# Side-chain substitutions in a minibinder against a RadC-like JAB domain protein

The target is a RadC-like JAB domain-containing protein from Cytophagales, and the sequence may represent only one domain. The site is mostly helical, with exposed aromatic and aliphatic side chains bordered by charged and polar ones.

Target sequence: MEKHYPLPRDEVKSVREAIQKIRYENIEHLYVFKNGKQFRRYIGEESYVNLPLEYLFELKDTDVVHNHPTGNTFSIDDVYSAVNYNLKGLIVVTTQFIYSIKRPETGWDINFEDEFIQYIMNSCEKNAREMVEKHVTQFQIIHEEKEILFLHFLWVFFFNMFNIEYAKKEHPKYSI

Starting 64-residue binder: MDDDRITFDADDFDFLRVLFRRGYPPARVRRFARRMRRMVEEFGEMSEEGRRALDELERELDRA

Backbone model:
Amino acid sequence: MEKHYPLPRDEVKSVREAIQKIRYENIEHLYVFKNGKQFRRYIGEESYVNLPLEYLFELKDTDVVHNHPTGNTFSIDDVYSAVNYNLKGLIVVTTQFIYSIKRPETGWDINFEDEFIQYIMNSCEKNAREMVEKHVTQFQIIHEEKEILFLHFLWVFFFNMFNIEYAKKEHPKYSI
Amino acid sequence: MDDDRITFDADDFDFLRVLFRRGYPPARVRRFARRMRRMVEEFGEMSEEGRRALDELERELDRA
């Protein structure tokens, strides 16, 4: 009577299929890939950062793909988790964009408990706010886009300091 | 008529000097300084004060 396994319709064969499947979902959906294959699947308001510690250790060397219905790129918690649990890669899917980071071969090289990292983060936040203010001033758009722009520029600046490729890509267009 | 570029001033580089004074490895501070210059080229320009501050820091790093 008890079936706790994922339903077959939740299985995907690739990161691309996962992206397509969760793009328009209105709650957080998450896939974990290990060695190119689906390893875990989570659905709901439970952020993967709130998983029990034993499950978080399983994320080492995995690719995590999840969606943000808000349209935001990575949250600060997303980045902390990618580094602290040593993910291989992290992807956020929104309706408009696919955001990604990948662990360098030398490792993330970031210790968020280190005071030196805090100084770098503060500098990036200052520059991101400046970029947002210029965009807001130039256009009469505001509120919800302000956070989207802030987080995007924060990560552009921050990952540049650590030579980590932060990508923002449009979704592929279907020909038919 | 696009003025949305950032002007990087001296205080935008202060964190590099803090890292250096607090003993962060000079080679890593030097890498961050180079990455700051790349970011300036992509998103803006340096003020004269900013340019002088970064140039002076890099000279101090070369002596370390």
């Amino acid at each position: 009577m008890e079936k706790h396994y994922p339903l077959p319709r939740d299985e995907v064969k690739s990161v691309r299929e996962a992206i397509q499947k969760i793009r328009y979902e209105n709650i957080e959906h998450l896939y974990v890939f290990k060695n190119g294959k689906q390893f875990r699947r989570y659905i709901g308001e439970e952020s993967y950062v709130n998983l029990p510690l034993e499950y978080l250790f399983e994320l080492k060397d995995t690719d995590v793909v999840h969606n943000h219905p808000t349209g935001n790129t990575f949250s600060i918690d997303d980045v902390y988790s990618a580094v602290n649990y040593n993910l291989k890669g992290l992807i956020v899917v929104t309706t408009q964009f696919i955001y990604s980071i990948k662990r360098p071969e030398t490792g993330w090289d970031i210790n968020f408990e280190d005071e030196f990292i805090q100084y770098i983060m503060n500098s990036c936040e200052k520059n991101a706010r400046e970029m947002v203010e210029k965009h807001v001033t130039q256009f009469q758009i505001i509120h919800e886009e302000k956070e989207i722009l802030f987080l995007h520029f924060l990560w552009v600046f921050f990952f540049n300091m650590f030579n980590i490729e932060y990508a923002k890509k449009e979704h592929p267009k279907y020909s038919i | 008529m696009d003025d949305d570029r950032i002007t990087f001033d001296a205080d935008d580089f202060d964190f590099l000097r803090v890292l250096f004074r607090r003993g962060y490895p000079p080679a890593r501070v030097r890498r961050f300084a180079r990455r700051m210059r790349r970011m300036v080229e992509e998103f803006g320009e340096m003020s004269e004060e900013g340019r002088r501050a970064l140039d002076e820091l890099e000279r101090e790093l070369d002596r370390a």

The binder's N-terminal loop initially lies along target M131 and K134. Its first helix faces target F116, Y119, I120 and K126, and its second faces target F157 and M161. Each mutant is built on the running best and compared with it. All structures, and all verdicts on whether binding rises, falls or holds, are computed rather than measured.

## 1. D2S+R35Y

The predicted binding outcome for D2S+R35Y is a loss. Binder D2, in the loop, has no stable contact to give up, whereas R35 in helix 2 hydrogen-bonds with target N160 and M161. The mutant cannot be placed reliably. Position 35 is the likelier cause, although the pair leaves this open.

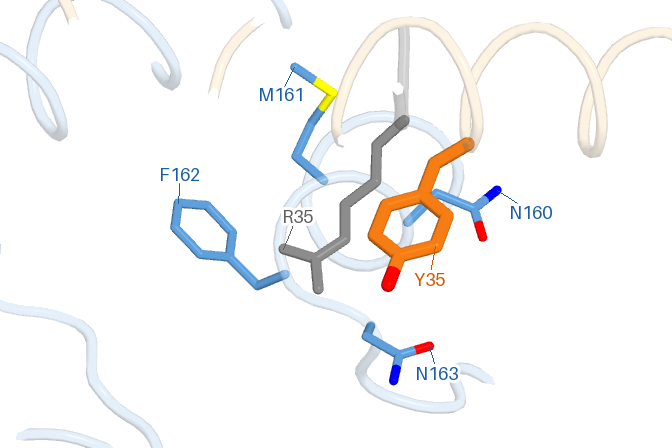
R35Y beside target N160, M161, F162 and N163, with the old side chain gray, the new one orange and target residues blue. Only one of the repeated predictions is pictured each time, with dashes for its possible hydrogen bonds; the text goes by what most predictions agree on, which may be fewer bonds.

## 2. D4E

In terms of predicted binding, D4E is neither a gain nor a loss. The longer glutamate rests against target M131 and H135, which the loop aspartate only grazes. Target Y119 meanwhile trades contact with binder F15 for L19, with no evident net benefit.

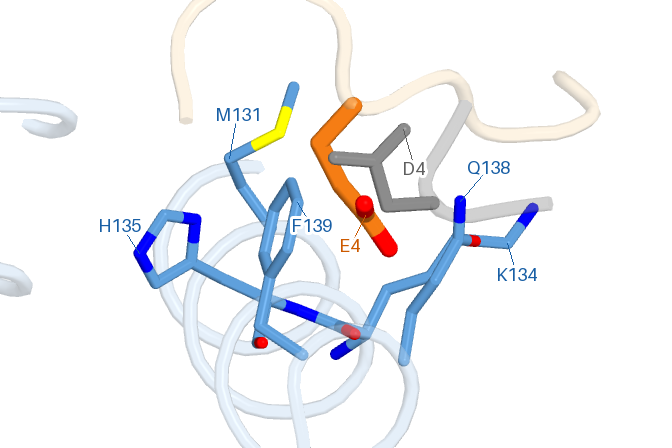
D4E with target M131, K134, H135, Q138 and F139.

## 3. D2T

The modelled grip of the D2T mutant neither tightens nor loosens. Neither residue holds a lasting contact with the target, so this loop position appears to lie outside the interface.

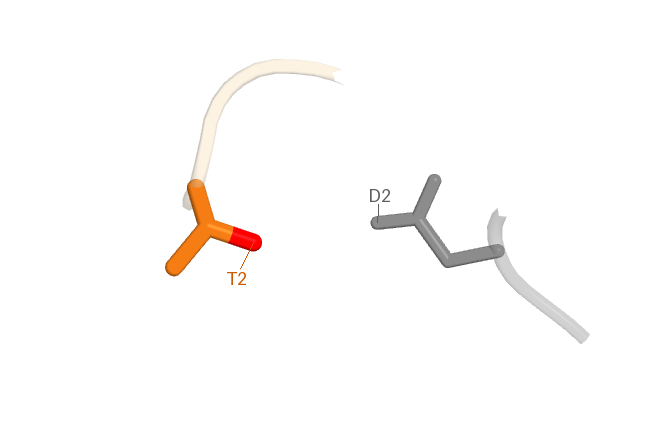
D2T, with the old binder laid onto the new pose and no target residue near enough to draw.

## 4. D11R

Modelling suggests that, upon D11R, the binder loses affinity. D11 in helix 1 forms a salt bridge with target K126, and the mutant has no dependable binding mode. Arginine presumably turns that attraction into repulsion between positive charges.

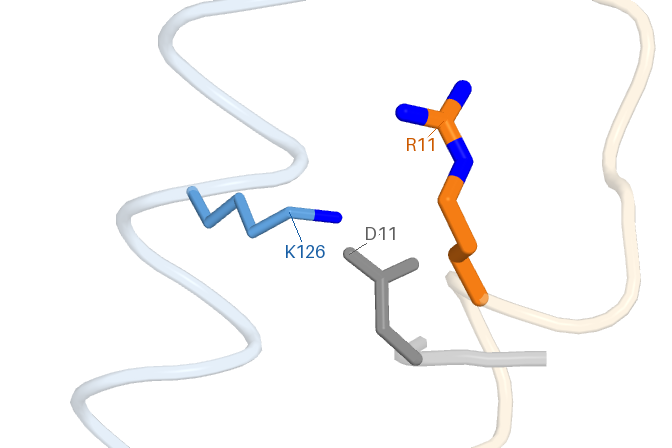
D11R beside target K126.

## 5. F15L+R35K

F15L+R35K is expected to leave the binder holding the target less tightly. F15 in helix 1 covers target Y119, I120, S123 and M161, while R35 hydrogen-bonds with N160 and M161. Both replacements are smaller, but without a trustworthy pose the loss cannot be assigned to either.

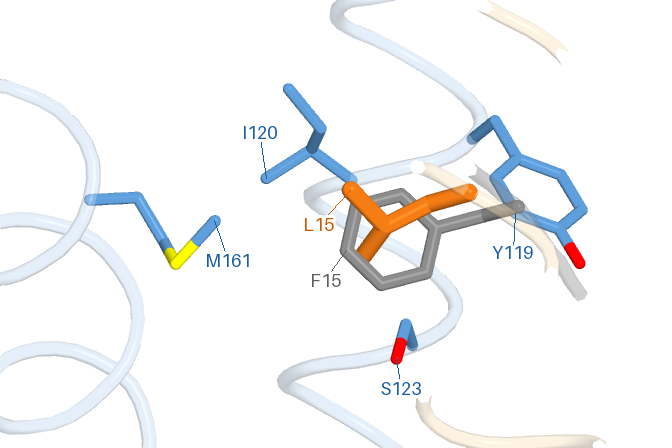
F15L among target Y119, I120, S123 and M161.

## 6. F32I

In the F32I mutant, predicted recognition of the target is poorer. F32 in helix 2 sits against the hydrophobic target residues I120, M161 and F162. The mutant's placement is uncertain, but a shorter, β-branched isoleucine plausibly cannot fill the space the ring occupies.

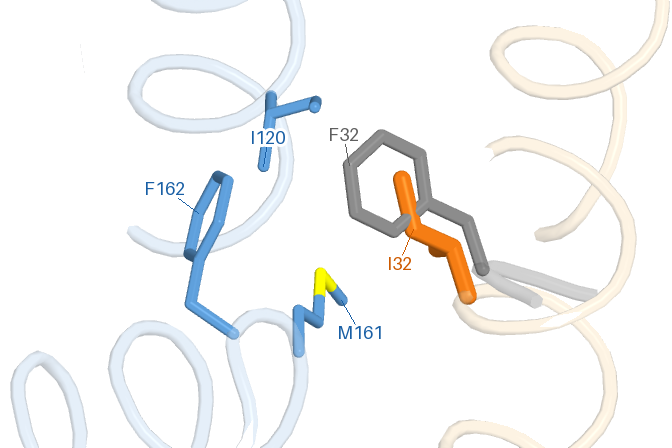
F32I among target I120, M161 and F162.

## 7. D12Y

The computed outcome for D12Y is a gain in binding, and this mutant becomes the running best. D12 in helix 1 pairs with target K126 but also lies near the like charge of E130. Tyrosine instead contacts target N127, E130, K134 and F157, with backbone-mediated hydrogen bonds to N127 and M131.

The binder shifts, rearranging its loop contacts and losing the bridge between D11 and target K126. Relief of repulsion and a larger contact surface probably outweigh the lost ion pairs.

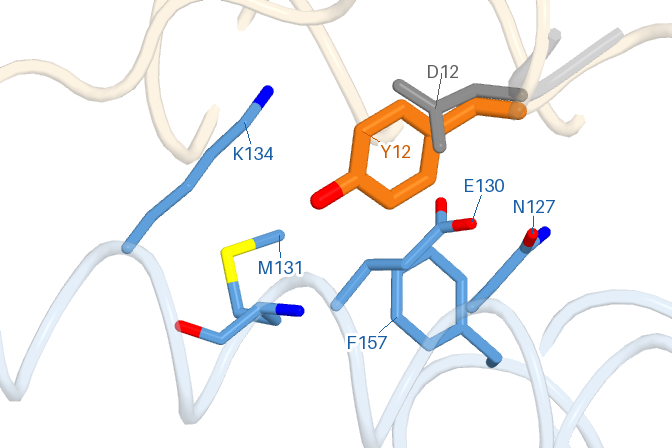
D12Y with target N127, E130, M131, K134 and F157, the old binder laid onto the new pose.

## 8. F15Y

For predicted binding, F15Y is a large step backward. F15 now lies against target Y119, S123 and M161, and the mutant finds no convincing pose. The added hydroxyl may crowd this largely nonpolar patch or be buried without a partner.

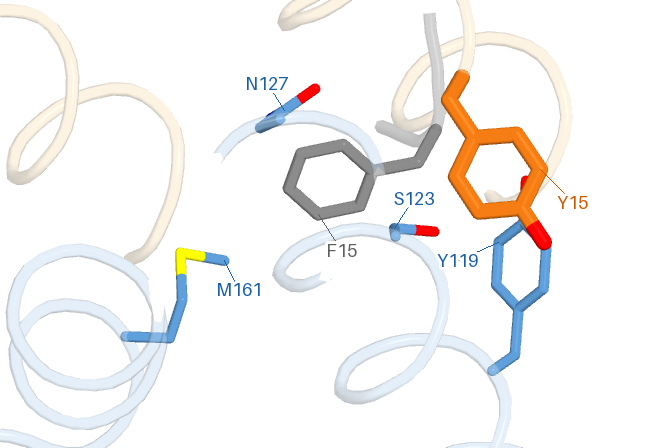
F15Y near target Y119, S123, N127 and M161, the mutant laid onto the earlier pose.

## 9. D4P+F15L+M39V

The modelled grip of the D4P+F15L+M39V mutant tightens, and all three substitutions are carried forward. Where D4 only brushes target F139, proline nestles against M131, K134, H135, Q138 and F139, and may also stiffen the loop. L15 keeps target Y119 and exchanges S123 and M161 for I120. V39 in helix 2 keeps target F157 and N160 but releases V156.

The pose moves again, bringing binder D3 to target H135 and F153. Proline makes the most visible change, but the credit belongs to the combination.

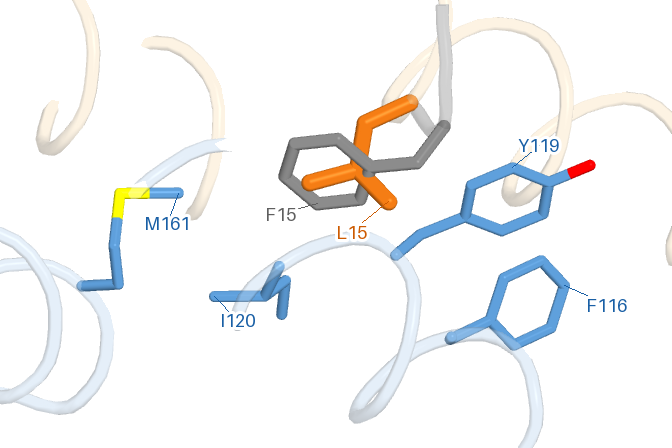
F15L with target F116, Y119, I120 and M161, the old binder laid onto the new pose.

## 10. D11E

Modelling suggests that the binder retains its affinity upon D11E. The salt bridge to target K126, present again in the running best, survives with glutamate, and binder D9 joins it. Charge seems to matter more here than length.

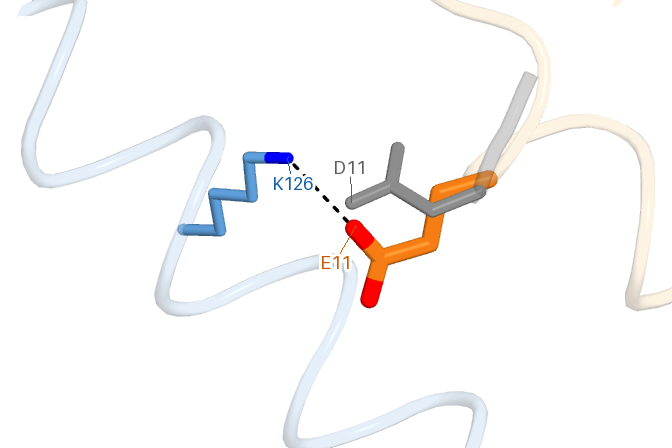
D11E beside target K126.

## 11. D11Y+Y12V

D11Y+Y12V is predicted to leave the binder much more weakly attached. It removes the acid paired with target K126 and shrinks Y12, which in the current pose only skims target S123, N127 and M161. No reliable complex emerges, and the two effects cannot be separated.

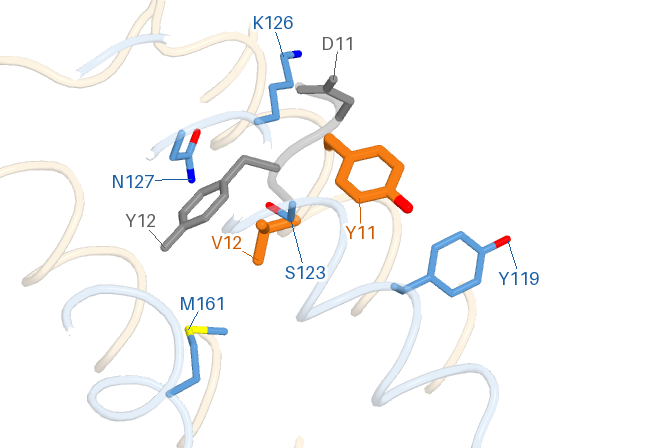
D11Y+Y12V near target Y119, S123, K126, N127 and M161, the mutant laid onto the earlier pose.

## 12. R22K+F43L

In the R22K+F43L mutant, computed recognition is far poorer. R22 in helix 1 leans on target F116, whereas lysine finds no steady partner. F43 in helix 2 spans target M131, V156 and F157, whereas leucine reaches only N160. The binder shifts, and its D3 leaves target H135 and F153. Loss of the ring's hydrophobic contacts is a plausible cause, though lysine may contribute.

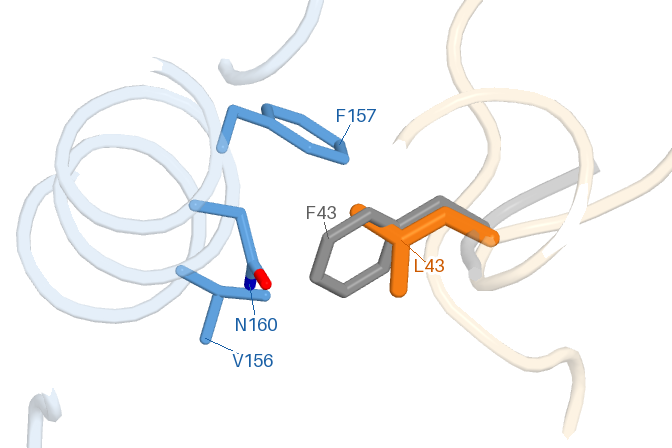
F43L with target V156, F157 and N160, the old binder laid onto the new pose.

## 13. V18F

The predicted outcome for V18F is a wash. The larger ring in helix 1 keeps valine's contacts with target F116 and Y119 and adds E115, but binder R22 loses F116. The extra bulk seems merely to redistribute contact.

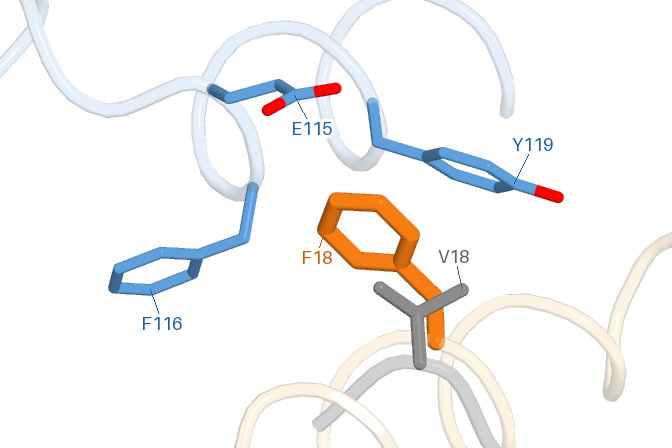
V18F with target E115, F116 and Y119.

## 14. L19N

In computed binding, L19N is level with the running best. Asparagine touches target F116 as leucine does, and binder L16 joins it, while V18 and R22 lose their contacts. The contacts do not explain why this polar replacement costs so little.

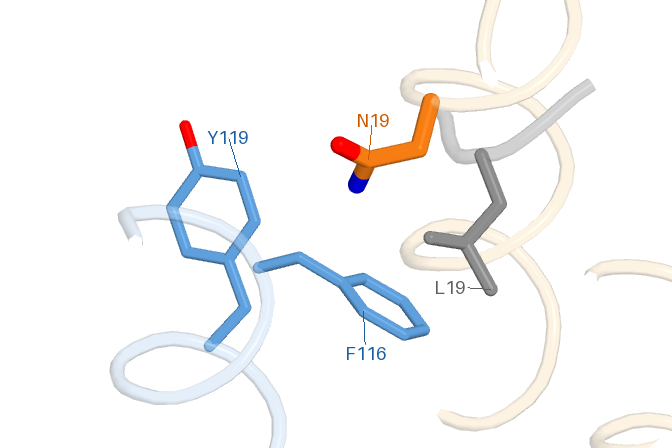
L19N beside target F116 and Y119.

## 15. R22W+R35M

The predicted grip of the R22W+R35M mutant loosens. Tryptophan extends position 22 from target F116 to E115 and Y119, and methionine extends position 35 from N163 to N160 and M161. In the loop, however, binder I6 loses target N127 and F157, and T7 loses its backbone hydrogen bond to E130. These distant losses may outweigh the local additions.

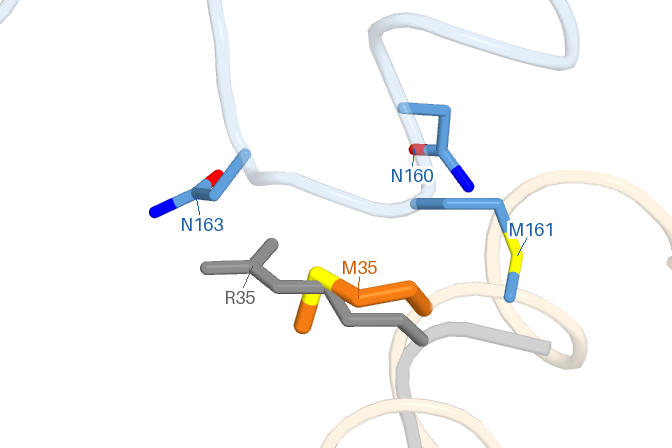
R35M with target N160, M161 and N163.

## 16. L15F

Modelling suggests that L15F, which restores the original residue, costs the binder affinity. Phenylalanine adds target F116 to leucine's Y119 and I120, while binder V18 loses Y119. This isolated reversal shows that leucine is favored in the present background, perhaps because the ring disturbs the seating of helix 1.

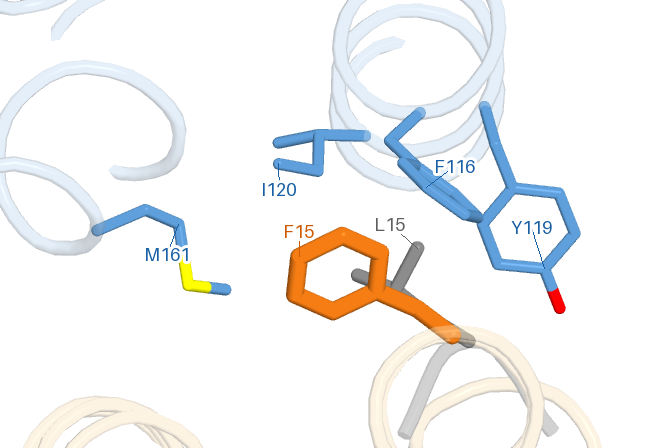
L15F among target F116, Y119, I120 and M161.

## 17. Y24G+R35N

Y24G+R35N is expected to leave the binder holding the target more tightly, and it becomes the running best. Y24, in the loop between helices 1 and 2, only grazes target D114, and glycine makes no lasting contact. N35 gives up arginine's contact with target N163 to lie against M161 and hydrogen-bond to its backbone.

Binder L15 also gains target S123 and M161, although R22 loses F116. A short polar side chain may let the helices settle closer, and glycine may ease the turn, but neither is tested alone.

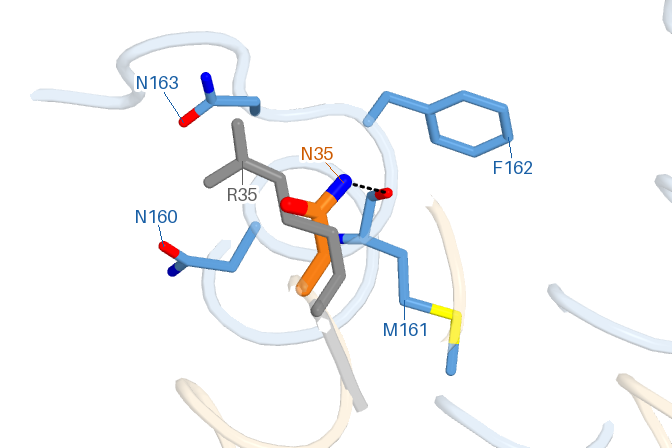
R35N with target N160, M161, F162 and N163.

## 18. L15V+N35Q

In the L15V+N35Q mutant, modelled recognition is poorer. Valine keeps target Y119 and I120 and picks up F116, but no longer reaches S123 or M161. Glutamine still touches target M161 but loses the hydrogen bond to its backbone. Either change in length could account for the decline.

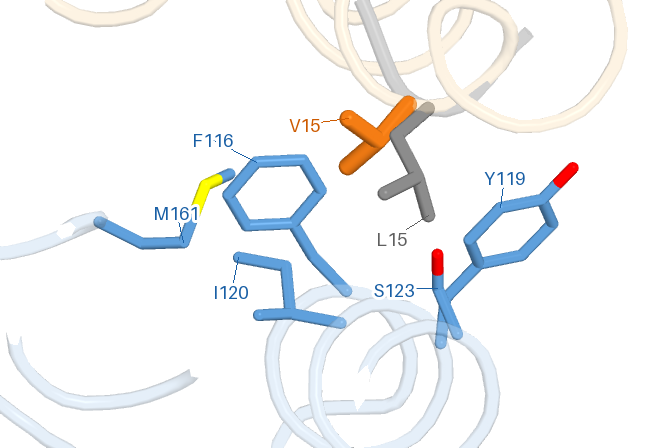
L15V among target F116, Y119, I120, S123 and M161.

## 19. D3E+D11E

The computed outcome for D3E+D11E is essentially unchanged binding. E3 preserves the hydrogen bond to target H135, and E11 the salt bridge to K126. Position 3 no longer rests against target H135 or F153, and binder P4 and R5 each lose some contact, apparently at little cost.

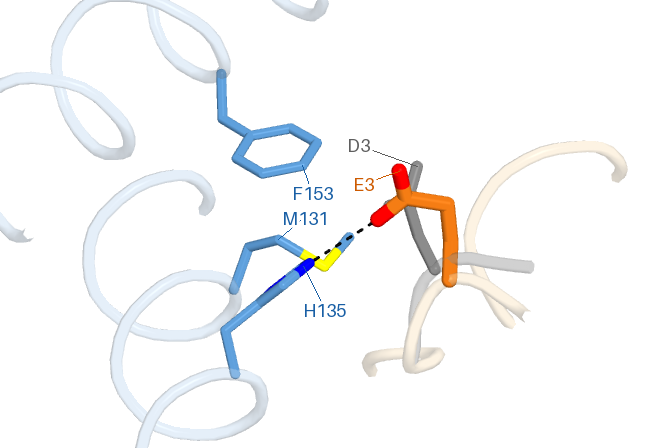
D3E with target M131, H135 and F153.

## The resulting design and what the target favors

The overall best is mutant 17, which carries D4P+D12Y+F15L+Y24G+R35N+M39V. It has a confidently modelled interface and is predicted to bind far better than the starting design.

Final sequence: MDDPRITFDADYFDLLRVLFRRGGPPARVRRFARNMRRVVEEFGEMSEEGRRALDELERELDRA

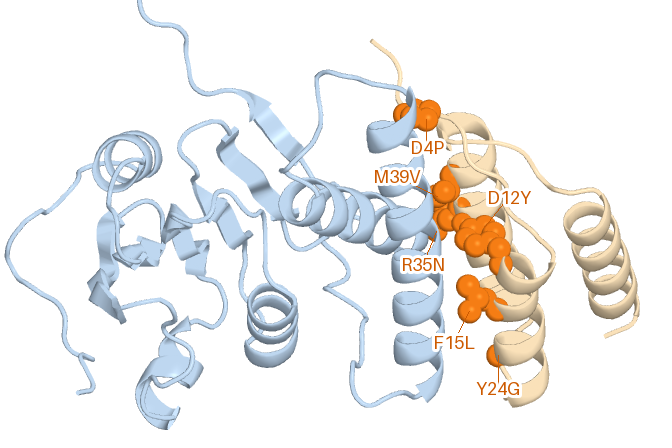
The final complex, with the target pale blue, the binder pale orange and side chains that differ from the start as orange spheres.

The predictions favor a hydrophobic core of well-fitted side chains. Binder position 15 prefers leucine in the final pose, against target Y119, I120, S123 and M161. Phenylalanine is best kept at position 32, against target F116, M161 and F162, and probably at 43, against M131, V156 and F157. Tyrosine is preferred to aspartate at 12.

Around this core, the models favor either acid at binder position 11, opposite target K126. They also favor asparagine at 35, bonded to the backbone of target M161, and proline at 4, seated by target M131, H135 and F139. These last two, like G24 and V39, are supported only in combination. Binder positions 2, 18 and 19 tolerate the single substitutions tried.

The predictions argue against a positive charge facing target K126, tyrosine at binder position 15 and smaller replacements for the helix 2 phenylalanines. Added bulk is no dependable route to higher predicted affinity, since new local contacts often come with losses elsewhere.